Side-chain edits at the interface between a nanobody and a YchJ family protein

The starting design is a 118-residue nanobody that sits across helices and strands of its target, a YchJ family protein from Treponema socranskii, making contact mainly through its CDR2 and CDR3 loops. All structures and binding effects here are computed, with no experimental measurement.

Target sequence: MTNEKIDMCPCGSGKKYADCCEPVITGKTKAATAEALMRARYTAYVVHEIDFIVNTCKEGEGRGDIDRKATEDWSNQSVWHGLKILRTEKGAAGDTEGIVEFEADYTRHGLRDKHHETAAFEKTDGEWL

Starting nanobody: QVQLVESGGGLVQAGGSLRLSCAASGSTISGYYAGWYRQAPGKERELVAAISASRGSTYYADSVKGRFTISRDNAKNTVYLQMNSLKPEDTAVYYCAAESPFSGKYYWGQGTQVTVSS

Numbering is sequential along each chain and follows no antibody scheme. In CDR3, binder F102 occupies a largely aromatic pocket lined by target M38, Y42, Y45, W80, F102, A104 and H115, while binder P101 rests against target Y45 and W74. Binder Y33, E99 and Y106 also gather around target W74. CDR2 meets target H109, L111 and D113, and the binder's framework residue W108 reaches target I66 and D67. Each step edits the template, meaning the best design so far, which is initially the starting nanobody.

The first step, T58W in CDR2, leaves predicted binding essentially unchanged. Threonine only grazes target L111, and the much larger tryptophan does no more, so the added ring appears to find no surface to cover. The edit is not retained.

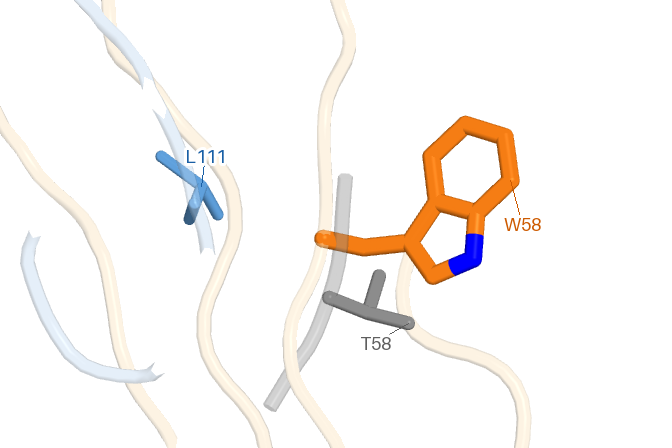
T58W beside target L111, with the old side chain in gray, the new one in orange and the target in blue. Only one of the repeated predictions is pictured each time, with dashes for its possible hydrogen bonds; the text goes by what most predictions agree on, which may be fewer bonds.

Y106K, in CDR3, is also about level with the template and is set aside. The tyrosine lies against target D67, A70 and W74 and hydrogen-bonds to T71, whereas lysine keeps only A70. Other contacts lapse, including that of binder W108 with target I66, but a new backbone hydrogen bond between binder G104 and target D67 may compensate.

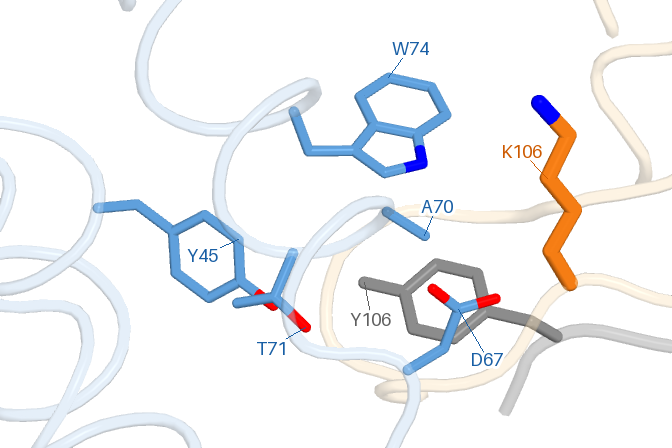
Y106K with target Y45, D67, A70, T71 and W74.

With S103G in the same loop, predicted binding hardly moves, and the template stands. Removing the serine hydroxyl removes a hydrogen bond to target E117. That bond seems dispensable, perhaps because binder S100 also engages the carboxylate.

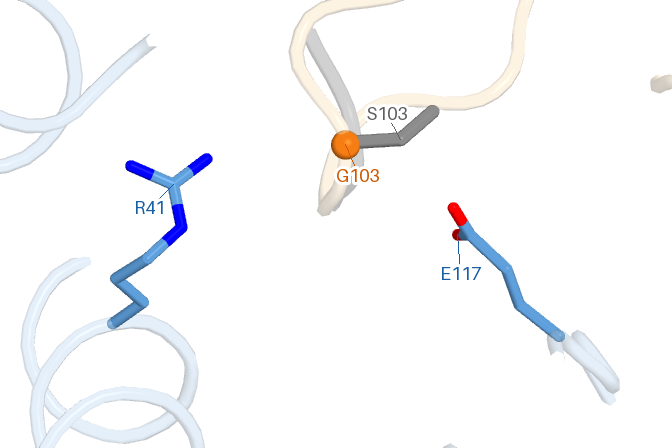
S103G near target R41 and E117.

The CDR3 edit P101E greatly reduces predicted binding and is discarded. Proline contacts the rings of target Y45 and W74 and hydrogen-bonds to Y45 through its backbone. With glutamate, the complex cannot be modelled reliably, so there are no new contacts to interpret. Both a charge among aromatic rings and the loss of proline's backbone constraint could contribute.

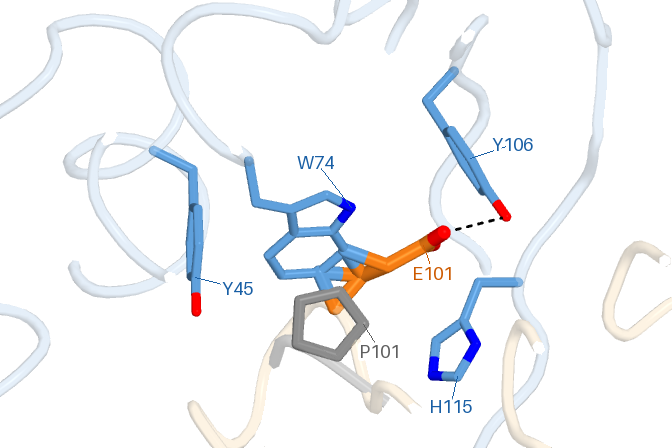
P101E among target Y45, W74, Y106 and H115.

Combining Y33W in CDR1 with Y106G in CDR3 makes no appreciable difference to the score, and neither edit is kept. Tryptophan preserves the contacts with target W74 and R108 and trades a hydrogen bond to target H109 for packing against it. Glycine gives up all the steady contacts of binder Y106. That tyrosine thus looks less important than its footprint suggests, although the two edits could be offsetting each other.

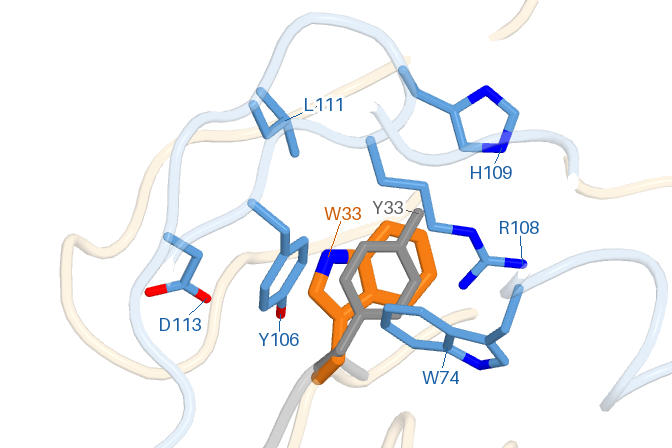
Y33W with target W74, R108, H109 and their neighbours.

G104W, in CDR3, leaves predicted binding much as it was, so glycine stays. Where glycine only skims target R41, C57, E61 and G62, tryptophan spreads over target V54, C57, D67 and T71. There is apparently room for a large group, but the contacts do not explain why filling it yields nothing.

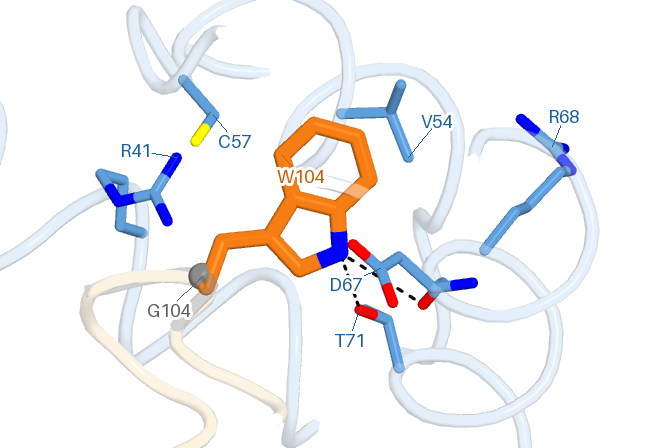
G104W with target R41, V54, C57, D67, R68 and T71.

In CDR2, S52N is roughly equal to the template by the score and does not replace it. Serine already touches target D113, and the asparagine amide adds a hydrogen bond to it. Meanwhile binder Y33 loses contact with target R108, which may cancel any benefit.

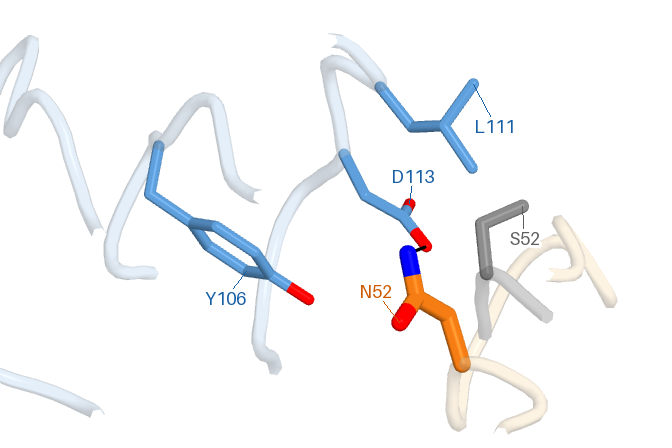
S52N near target Y106, L111 and D113.

P101V is far inferior by the score and is dropped. Proline's contacts with target Y45 and W74 give way to a model with no dependable placement of the binder. Valine is uncharged and close to proline in size, so charge alone cannot account for the sensitivity of this CDR3 position.

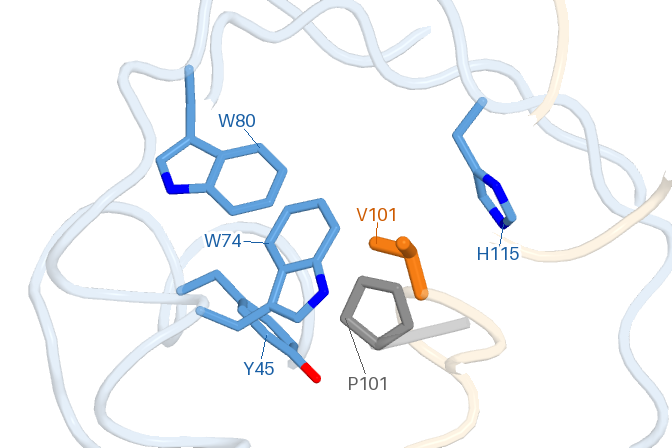
P101V among target Y45, W74, W80 and H115.

After G104Q, predicted binding is practically unchanged, and the template remains. Glutamine reaches further than glycine, hydrogen-bonding to target Y45 and T71 and touching C57. Polar groups must shed water to form such bonds, which may explain why they bring no net gain.

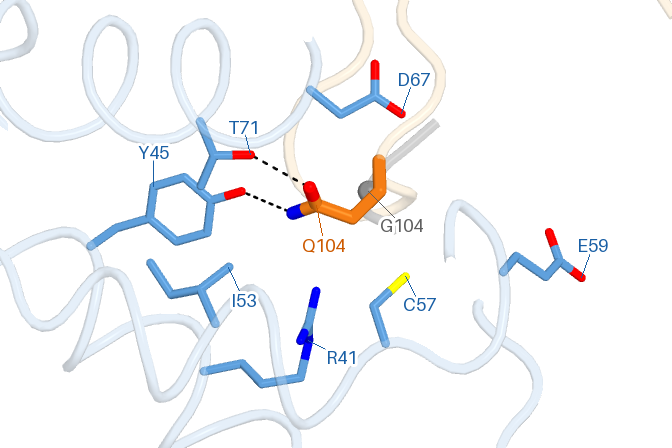
G104Q with target Y45, C57, T71 and surrounding residues.

P101Y sharply reduces predicted binding and is rejected. Tyrosine might in principle stack with target Y45 and W74, which proline contacts, but no trustworthy arrangement emerges. Since acidic, branched and aromatic replacements fare alike, the likeliest inference is that proline's ring holds CDR3 in a shape that fits the site.

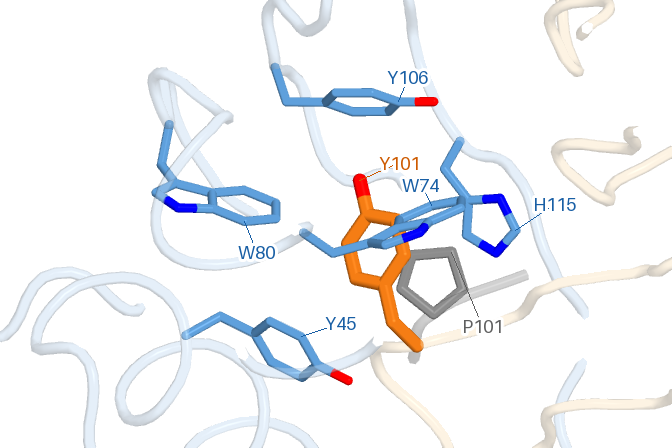
P101Y among target Y45, W74, W80, Y106 and H115.

The edit F102L in the binder's CDR3 improves predicted binding and gives a new template. Leucine retains the backbone hydrogen bond to target R41 and the contacts with target Y42, Y45, W80, F102 and H115, while releasing M38 and A104. A smaller, more flexible hydrophobic group may settle into the pocket with less strain. CDR2 adjusts as well: binder S54 gains a hydrogen bond to the backbone of target K114, and binder A53 loses its bond to target D113.

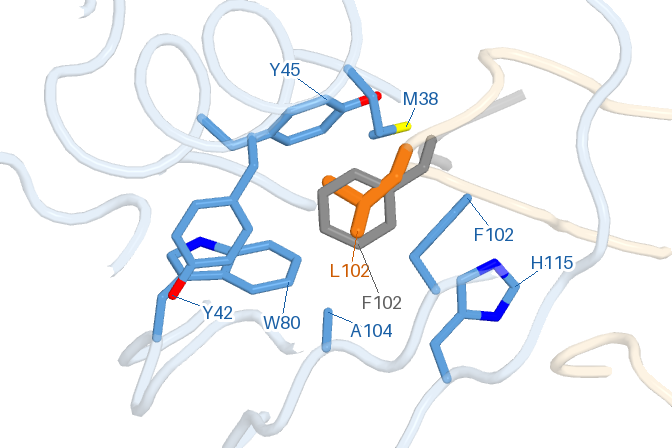
Binder F102L among target M38, Y42, Y45, W80, F102, A104 and H115.

Against this template, Y33A in CDR1 is inferior by the score, so tyrosine is kept. Alanine still touches target W74 but cannot supply the hydrogen bond to target H109. Binder S52 and R55 also lose interactions with target D113, and gains elsewhere, such as binder L47 against target H109, evidently fall short. Tryptophan lacks the same hydrogen bond yet is tolerated in the earlier paired step, so aromatic bulk may matter more than the hydroxyl.

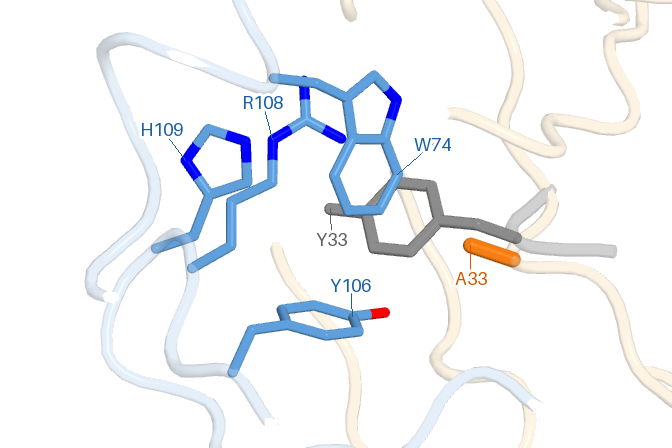
Y33A with target W74, Y106, R108 and H109.

Together, S57L in CDR2 and G104V in CDR3 improve predicted binding, and both enter the template. Leucine, like serine, rests on target L111 but offers it more nonpolar surface. Valine turns glycine's glancing approach into packing against target R41, I53 and C57. Better hydrophobic matching plausibly outweighs the lost contacts with target K114 and W80, though neither edit is tested alone and the credit cannot be divided.

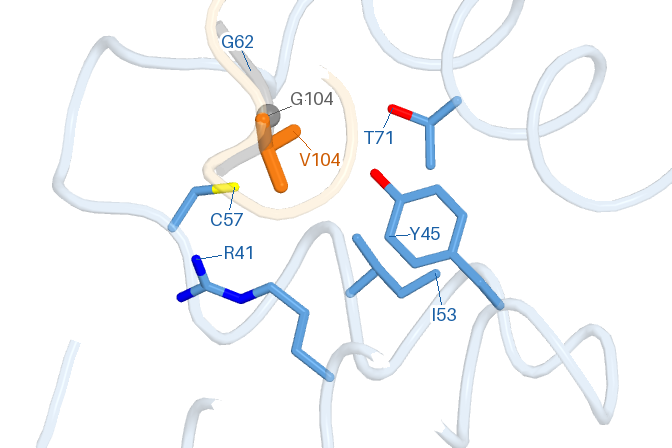
G104V with target R41, Y45, I53, C57, G62 and T71.

S54R, in CDR2, is superior by the score and is carried forward. Arginine gives up serine's side-chain hydrogen bond to target D113, keeps the backbone one, and extends to form a salt bridge with target E103. It also lies along target K114, bringing two positive charges close. The salt bridge and added packing presumably more than cover that repulsion.

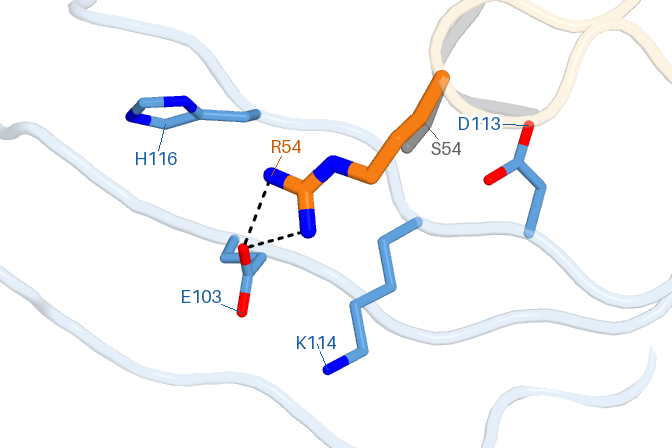
S54R with target E103, D113, K114 and H116.

Pairing A34N in CDR1 with S52T in CDR2 improves predicted binding further, and the template takes both. Binder position 34 has no stable contact with the target before or after, and threonine touches and hydrogen-bonds to target D113 just as serine does in the template. The contacts therefore leave the gain unexplained. Either edit might help by steadying a loop.

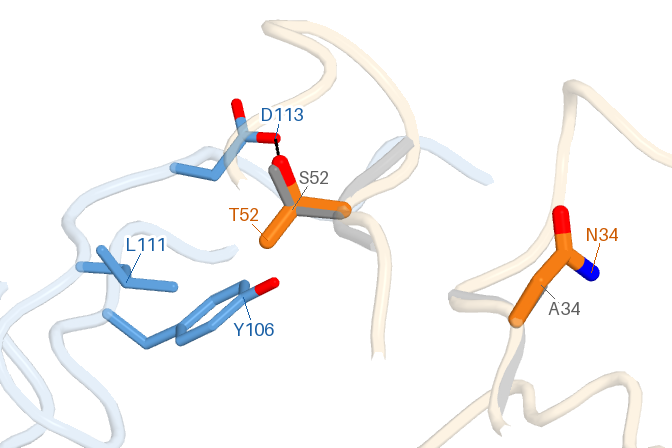
S52T and A34N, shown with target Y106, L111 and D113.

With E99H in CDR3, predicted binding is strongly reduced, and glutamate is retained. Histidine leans on target W74 but loses the hydrogen bond that the carboxylate accepts from it. Further along the loop, binder L102 loses its contact with target M38 and its backbone bond to target Y45, and binder S103 parts from target E117. Although some new packing appears, the pattern suggests that glutamate helps to position CDR3 as a whole.

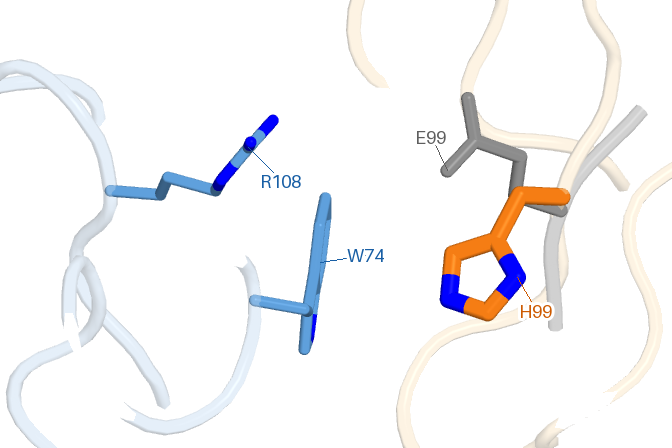
E99H beside target W74 and R108.

L102W is inferior to the template by the score and is not adopted. Tryptophan touches more of the pocket than leucine, adding target W74, W80, A104, Y106 and H115. However, its own backbone no longer bonds to target Y45, and binder P101 takes up a bond to that tyrosine while losing its hold on target H115. With leucine preferred to both phenylalanine and tryptophan, crowding is a reasonable explanation.

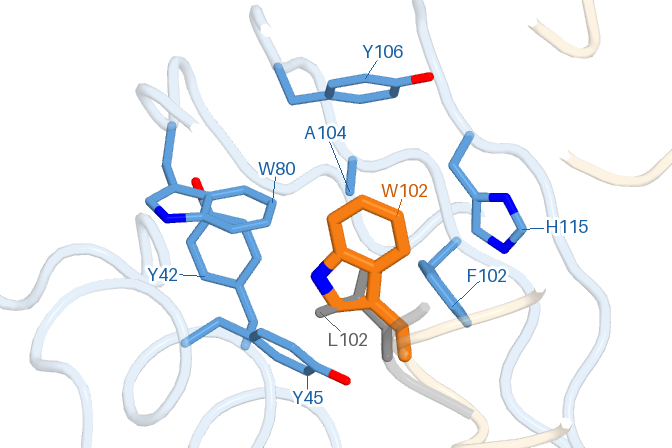
Binder L102W among target Y42, Y45, W80, F102, A104, Y106 and H115.

The best design overall carries A34N, S52T, S54R, S57L, F102L and G104V. Its predicted binding is greatly improved over the start, and its interface is modelled with confidence.

Final nanobody: QVQLVESGGGLVQAGGSLRLSCAASGSTISGYYNGWYRQAPGKERELVAAITARRGLTYYADSVKGRFTISRDNAKNTVYLQMNSLKPEDTAVYYCAAESPLSVKYYWGQGTQVTVSS

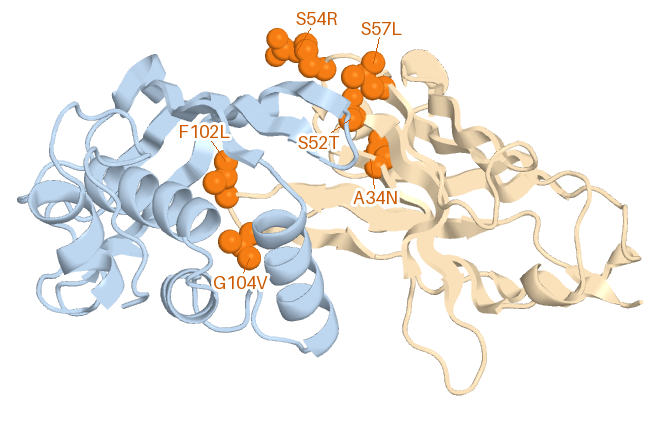
The final complex, with the target in pale blue, the binder in pale orange and side chains that differ from the start as orange spheres.

For this target, the predictions favor a binder centred on CDR3, with E99 hydrogen-bonding to target W74, P101 lying against target W74 and H115, and a medium-sized aliphatic side chain, L102, in the aromatic pocket. They also favor an aromatic residue at binder position 33, beside target W74. Nonpolar L57 and V104 on the binder, facing target L111 and C57 respectively, are supported only as a pair, as are binder N34 and T52. CDR2 stays hydrogen-bonded around target D113, with arginine preferred to serine at binder position 54, although its salt bridge to target E103 is absent from the final model.

The predictions disfavor replacing binder P101, exchanging E99 for histidine, trimming Y33 to alanine or enlarging L102 to tryptophan. Extra bulk or hydrogen bonds alone, as with tryptophan or glutamine at binder position 104, bring no predicted benefit, which suggests that the fit of a side chain matters more here than how much of the target it touches.